The target is a VRR-NUC domain-containing protein from an uncultured Caudovirales phage, possibly just one domain of it: MHQFIHVRVPVGKRLPMTVSEKIFQDQVIKVARMQQWLVFHASPSSPRPGVWRSDGNGFPDLVLVSTSVPSRGVIFCELKTAEGKLSAEQEKYARCLINAGIEYHLWRPRDLDAIAARLGRQAKIQ

Our starting binder is a nanobody, numbered sequentially along the chain: QVQLQESGGGLVQAGGSLRLSCAASGNTFSERTMGWYRQAPGKEREFVAAILGSGTELYADSVKGRFTISRDNAKNTVYLQMNSLKPEDTAVYYCASNARKYWGQGTQVTVSS

In silico complex, binder last:
């Protein structure tokens, strides 16, 4: 059973993604919004000082939902640095999403041109 | 429309190897997630492996370490190298594209003891 976890900040708190991953994530979100995608951002957030929520059970970083070009569909994606790897839980989500027929990507900064092409208004689902 | 054609199946003894190929048509092959699935008689079709546009490879636990998925974007072809084959790998193997939207007709792999 996977659900949001409320974690008070004791020793060993869950941490957000690295700074370089955050920069890359912000780039992808900006491109997606410019190209009229709704963006669900699954990162932990803190609604109060010292309180963190996390769904760090391997769920992908972003869900992108096309608004103006419905044929572009829905994309789940994980964002990593050039050297980053999927965790075991992230791999499980990837395998299950792909097997369920859901478009899934692992994107890295070197993929920015391909990301822009996929999120563009002329993109087609193959 | 995407068309997929598998080849490379056959009969092989346990411990042997086979390499499956899947030729794909259509634009944007290099961006597509390609996958291999298999179906044994009387069983549900199951996931074997996928290769993402990024080149990342994903495997079912039952084949990890024995099978390798790869792609050649210049030839619009995805491969499944199957090593250390076991009788339980016997199935029809299917190539799939775009989150299982498009399928090939399958290629039979039979592994004898």
């Amino acid at each position: 059973m996977h659900q949001f976890i409320h974690v008070r900040v004791p020793v060993g708190k869950r941490l957000p993604m690295t700074v370089s991953e955050k920069i890359f994530q912000d780039q992808v979100i900006k491109v997606a919004r410019m190209q009229q995608w709704l963006v669900f951002h699954a990162s932990p957030s803190s609604p109060r000082p010292g309180v963190w929520r996390s769904d760090g059970n391997g769920f992908p970083d972003l869900v992108l939902v096309s608004t103006s070009v419905p044929s572009r569909g829905v994309i789940f994606c994980e964002l990593k640095t050039a050297e980053g790897k999927l965790s075991a839980e992230q791999e499980k989500y990837a395998r299950c999403l792909i097997n369920a027929g859901i478009e899934y990507h692992l994107w890295r900064p070197r993929d920015l041109d391909a990301i822009a092409a996929r999120l563009g208004r002329q993109a087609k689902i193959q | 429309q995407v068309q997929l054609q598998e080849s490379g199946g056959g009969l092989v003894q346990a411990g042997g190897s086979l390499r499956l190929s899947c030729a794909a048509s259509g634009n944007t092959f290099s961006e597509r997630t390609m996958g291999w699935y298999r179906q044994a008689p009387g069983k549900e079709r199951e996931f074997v492996a996928a290769i993402l546009g990024s080149g990342t490879e994903l495997y079912a636990d039952s084949v990890k370490g024995r099978f390798t998925i790869s792609r050649d974007n210049a030839k619009n072809t995805v491969y499944l190298q199957m090593n250390s084959l076991k009788p339980e790998d016997t199935a029809v193997y299917y190539c799939a594209s775009n989150a299982r939207k498009y399928w090939g007709q399958g290629t039979q792999v039979t592994v004898s003891s």

The site combines a target helix carrying E91, A94, R95, I98 and N99, a strand running through Y104 to L106, and the terminal Q126. The binder meets it with its three CDR loops and part of its framework. Nothing here is measured: every structure and every effect is a computed prediction.

We begin with S54N+L58F in the binder's CDR2, which is predicted to strengthen binding. N54 keeps serine's hydrogen bond to the target's L106 backbone and adds one to D111. Where leucine rested on A94, the F58 ring lies against L86, E91, A94, R95, I98 and Y104. A longer polar reach and a broader nonpolar face could both help, and we carry both forward.

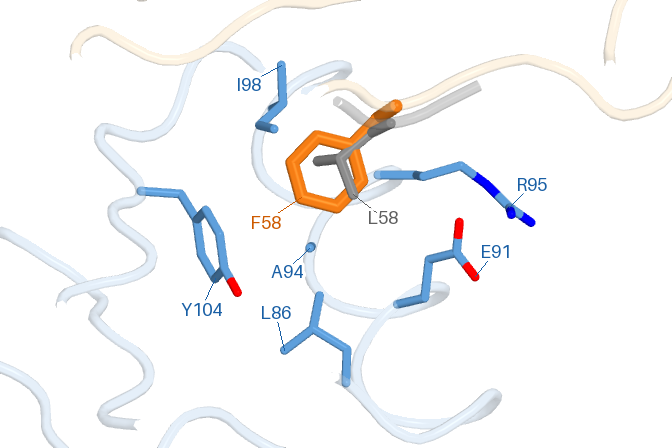
L58F among target L86, E91, A94, R95, I98 and Y104, with the old side chain gray, the new one orange and the target blue. The close-ups each come from a single predicted structure, whose polar contacts are dashed; only those that persist from model to model count as bonds in the text.

The binder bearing R32S+R100E is predicted to underperform the best design so far. Position 32, in CDR1, only grazes the target either way. In CDR3, R100 hydrogen-bonds to the backbone of target N99, whereas glutamate keeps only the contact with G101, perhaps because its side chain cannot donate a hydrogen bond. A new salt bridge from binder E31 to target R121 apparently does not compensate.

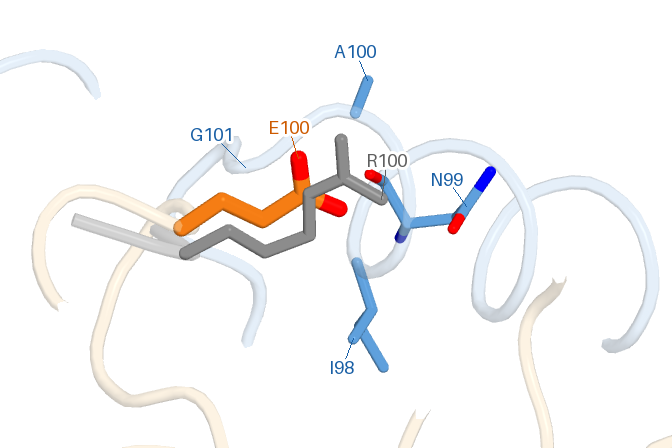
R100E beside target I98, N99, A100 and G101.

Once R100N is introduced alone, the modelled interaction stays about the same. Asparagine gives up arginine's packing against target N99 and G101 but keeps the backbone hydrogen bond, so a positive charge seems dispensable here. With no gain, we keep R100.

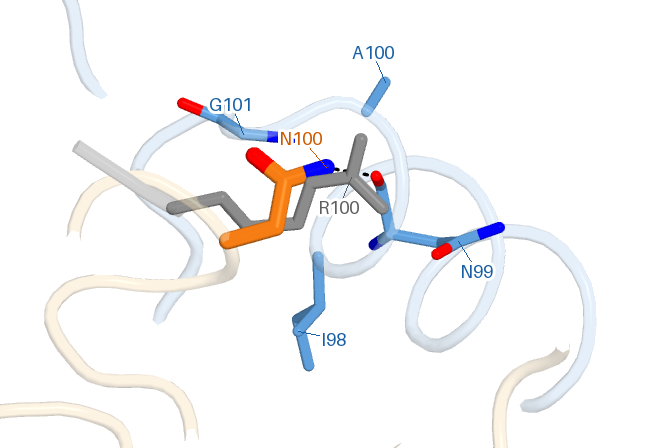
R100N with target residues I98 through G101.

For the L52I+N98S candidate, predicted binding is far weaker than that of the best design so far. No reliable bound arrangement emerges, so we have only the old contacts to go on. The binder's L52 lies along target Y104, H105 and L106, while its N98 has no consistent partner. Isoleucine branches closer to the backbone and may fit that strand poorly, though the serine could also matter.

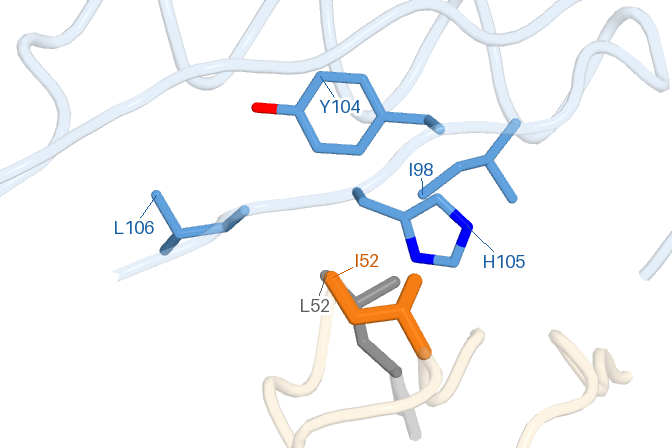
L52I near target I98, Y104, H105 and L106.

F58W+R100V is expected to weaken binding sharply, again leaving the binder's placement uncertain. Tryptophan may be too large for the patch F58 covers between the target's helix and strand. Valine, meanwhile, lacks a side-chain donor for the backbone of target N99. Either could be responsible.

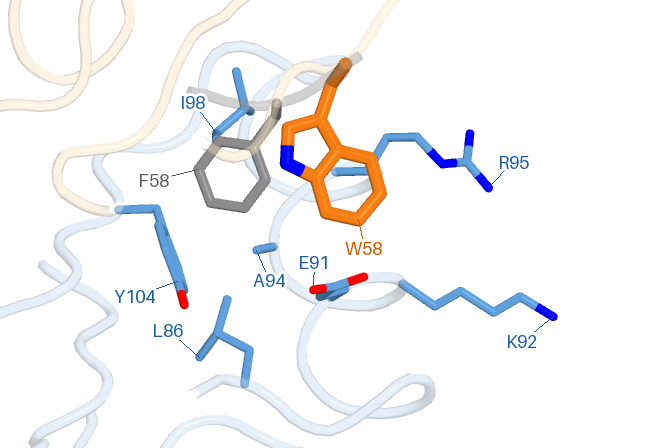
F58W with target L86, E91, A94, R95, I98 and Y104.

With A99N in CDR3, the binder is predicted to outperform the best design so far. Alanine sat against target G101, and asparagine only brushes G101 and Q126, so the contacts do not explain the gain. We keep the mutation.

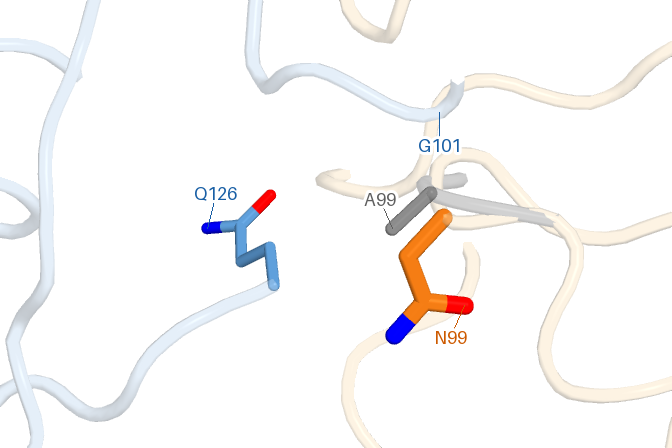
A99N next to target G101 and Q126.

When we add R32N+G53P, the modelled interaction strengthens. The binder's N32 gives up arginine's faint touch on target Q126, while P53 meets H105, which glycine did not consistently reach. Proline may also stiffen CDR2. The salt bridge from binder E31 to target R121 appears again, as it did when R32 was last replaced. We cannot divide the credit, and both mutations stay.

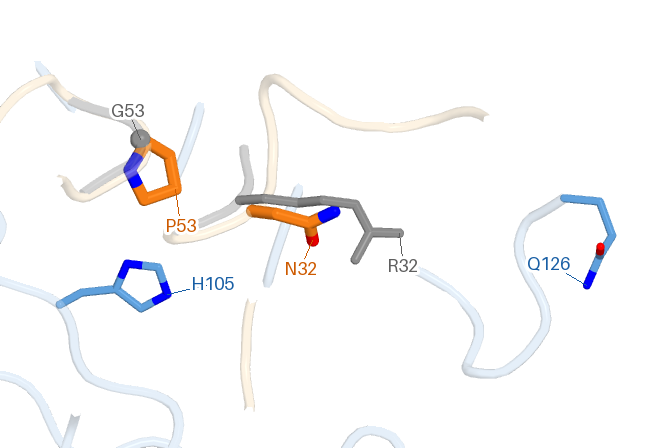
G53P and R32N with target H105 and Q126.

Next comes N54K+F58R, whose computed binding falls far below the best design so far, with no dependable model of the complex. Lysine might seem a natural partner for target D111, but it replaces an asparagine that bridges D111 and the L106 backbone. Arginine brings a charge to a largely nonpolar patch beside target R95, which plausibly adds to the trouble.

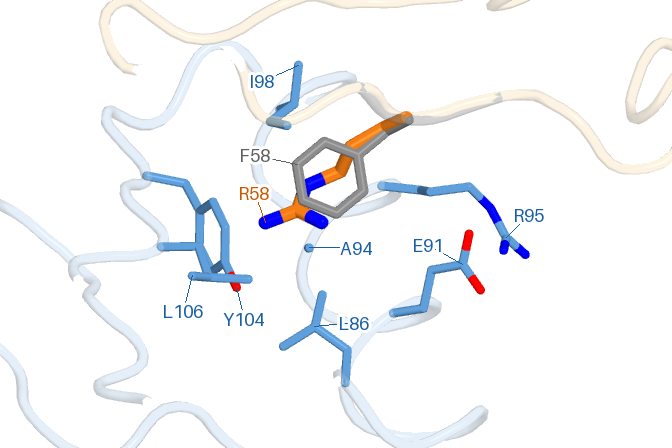
F58R laid onto the earlier design's pose, among target L86, E91, A94, R95, I98, Y104 and L106.

P53R+N54L is predicted to weaken binding greatly, and the binder again has no well-defined position. The compact proline against target H105 becomes long and charged, and leucine's side chain cannot make asparagine's hydrogen bonds to L106 and D111. Together they may unsettle CDR2's fit along the strand.

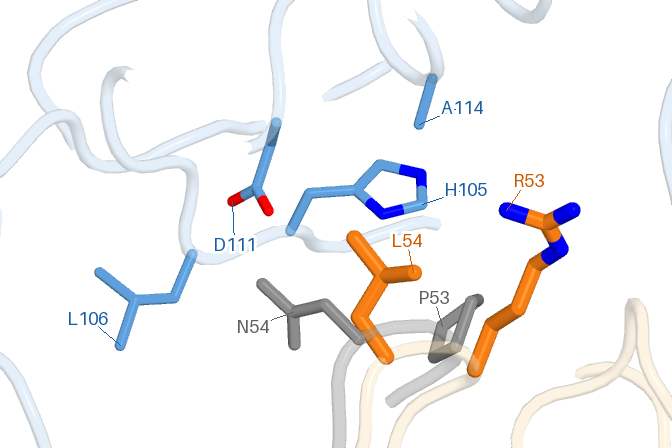
N54L and P53R near target H105, L106, D111 and A114.

The binder carrying N54G+Y59G is expected to do far worse than the best design so far. G54 loses the hydrogen bonds to target L106 and D111, while position 59 merely skims R95 before and after. The salt bridges from binder E31 to target R121 and binder K64 to target E91 also vanish. Losses so widely spread suggest that the glycines loosen CDR2 and shift the whole binder.

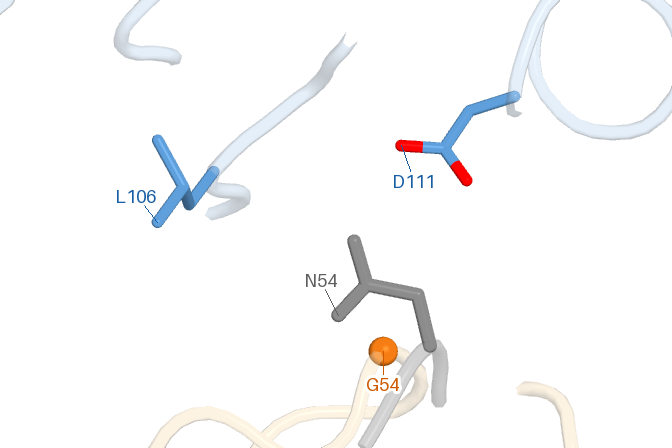
N54G beside target L106 and D111.

With N98Y in place, the predicted interaction weakens. The binder's asparagine had no regular contact, and tyrosine now leans on target Q126, so an added contact is no guarantee of improvement. The bulky ring may disturb CDR3, but the contacts themselves give no explanation.

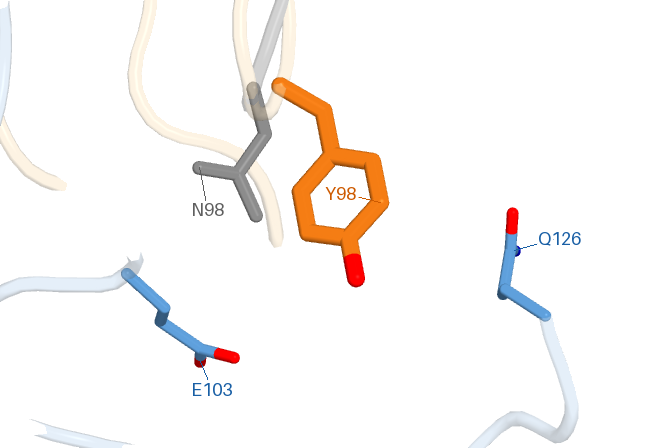
N98Y near target E103 and Q126.

For N98G+R100N, computed binding is stronger than that of the best design so far. G98 scarcely reaches target Q126, but binder N100 hydrogen-bonds to the target backbone at I98 as well as N99 and still rests on G101. The binder's framework Y37 also gains a bond to the I98 backbone and packs against target N99. R100N alone was neutral in an earlier design, so glycine may let the loop settle, though the intervening mutations could contribute. Both are carried forward.

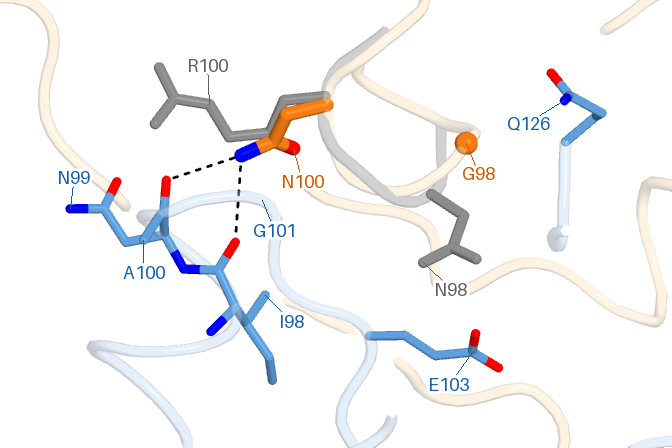
R100N and N98G with target I98, N99, A100, G101, E103 and Q126.

N54S+F58L, which restores the starting residues at both positions, is predicted to weaken binding. Serine keeps the bond to the target's L106 backbone but loses D111, and leucine touches only E91 and A94 of the patch phenylalanine covered. The original pair of mutations therefore still seems to matter.

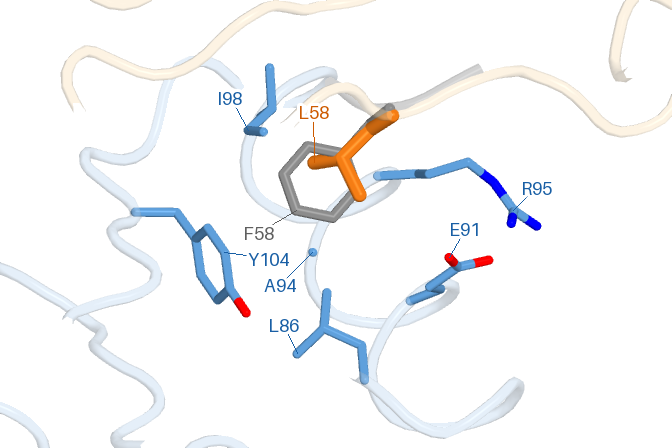
F58L among target L86, E91, A94, R95, I98 and Y104.

The candidate with N54L+N99S is expected to fall short of the best design so far. L54 touches target D111 without either of asparagine's hydrogen bonds, and binder L52 slips off L106. In CDR3, S99 keeps target G101 but loses E103, which asparagine reaches in the current design. The drop is milder than with P53R+N54L, hinting that R53 did harm there, although the backgrounds differ.

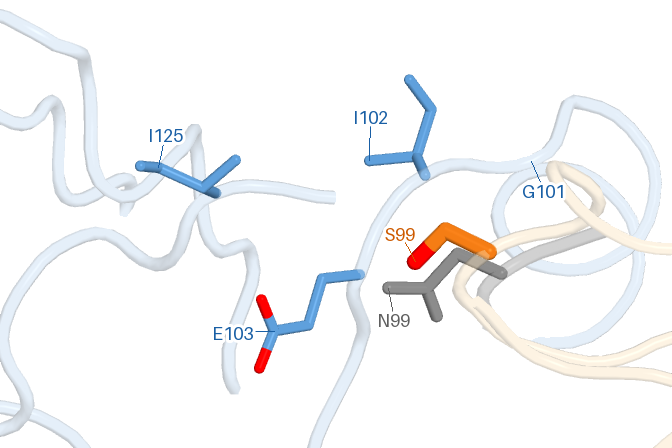
N99S beside target G101, I102, E103 and I125.

After T56H+Y102L, the modelled interaction is essentially unchanged. Histidine rests on target L106 just as threonine did, and leucine gives up tyrosine's hydrogen bond to Q126. Unless the effects cancel, both binder positions have some latitude. We adopt neither.

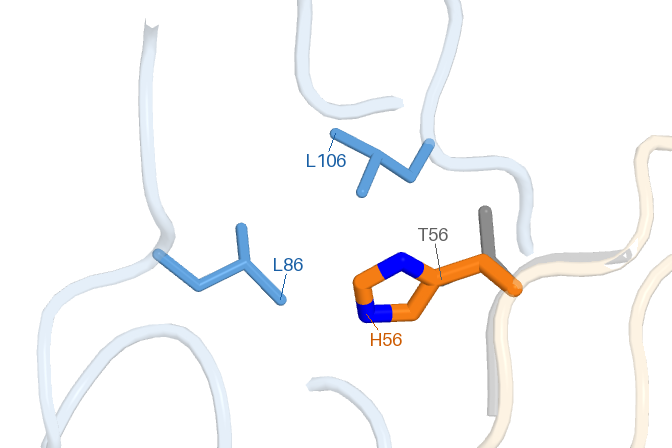
T56H with target L86 and L106.

As for N32K, its predicted binding is on par with the best design so far. In that design, binder N32 has come to hydrogen-bond to the backbone of target Q126, which lysine only grazes. Bonds to this chain end may be worth little, perhaps because it is mobile. N32 stays.

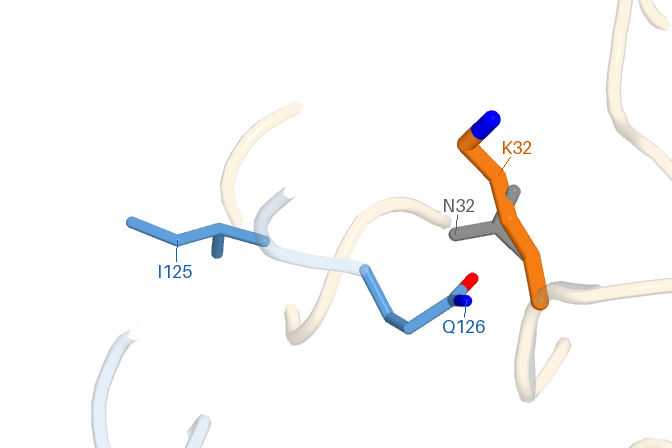
N32K near target I125 and Q126.

E31L+N54Y is predicted to weaken binding severely. Leucine removes the salt bridge to target R121. Tyrosine loses the hydrogen bonds to L106 and D111, making only glancing contact with D111 and A114, and binder L52 comes away from Y104. The ring probably crowds a spot suited to a small polar group, though the lost charge pair may share the blame.

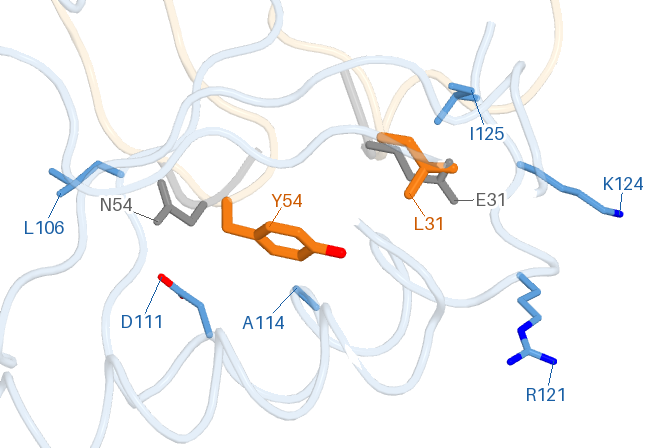
N54Y and E31L with target L106, D111, A114, R121, K124 and I125.

The best design overall carries R32N+G53P+S54N+L58F+N98G+A99N+R100N. It has a confidently modelled interface and is predicted to bind far better than the starting nanobody: QVQLQESGGGLVQAGGSLRLSCAASGNTFSENTMGWYRQAPGKEREFVAAILPNGTEFYADSVKGRFTISRDNAKNTVYLQMNSLKPEDTAVYYCASGNNKYWGQGTQVTVSS

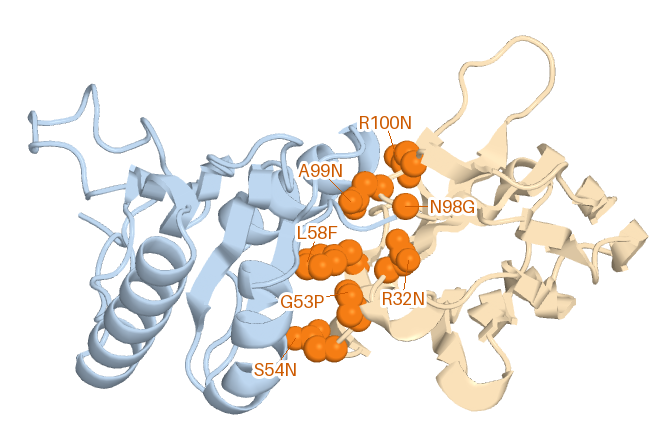
The final complex, with the target pale blue, the binder pale orange and the side chains that differ from the start as orange spheres.

So what does this target want? The predictions favor a binder whose CDR2 fits closely: phenylalanine at 58 between the target's helix and strand, leucine at 52 and proline at 53 along the strand, and asparagine at 54 bridging the L106 backbone and D111. Every candidate replacing N54 or F58 fares worse, although each carries a second mutation.

In CDR3, the predictions favor glycine at 98, asparagine at 99, and a hydrogen-bond donor at 100 that, with binder Y37, engages the target backbone around I98 and N99. Around this core, binder E31, D61 and K64 pair with target R121, R95 and E91, respectively. Binder positions 32, 56 and 102 look more forgiving.

The models argue against bulk at binder position 98, long charged or oversized side chains at 53, 54 and 58, and swapping the polar groups at 54 and 100 for greasy ones. What they reward appears to be a close nonpolar fit, flanked by short side chains that hydrogen-bond to the target's backbone.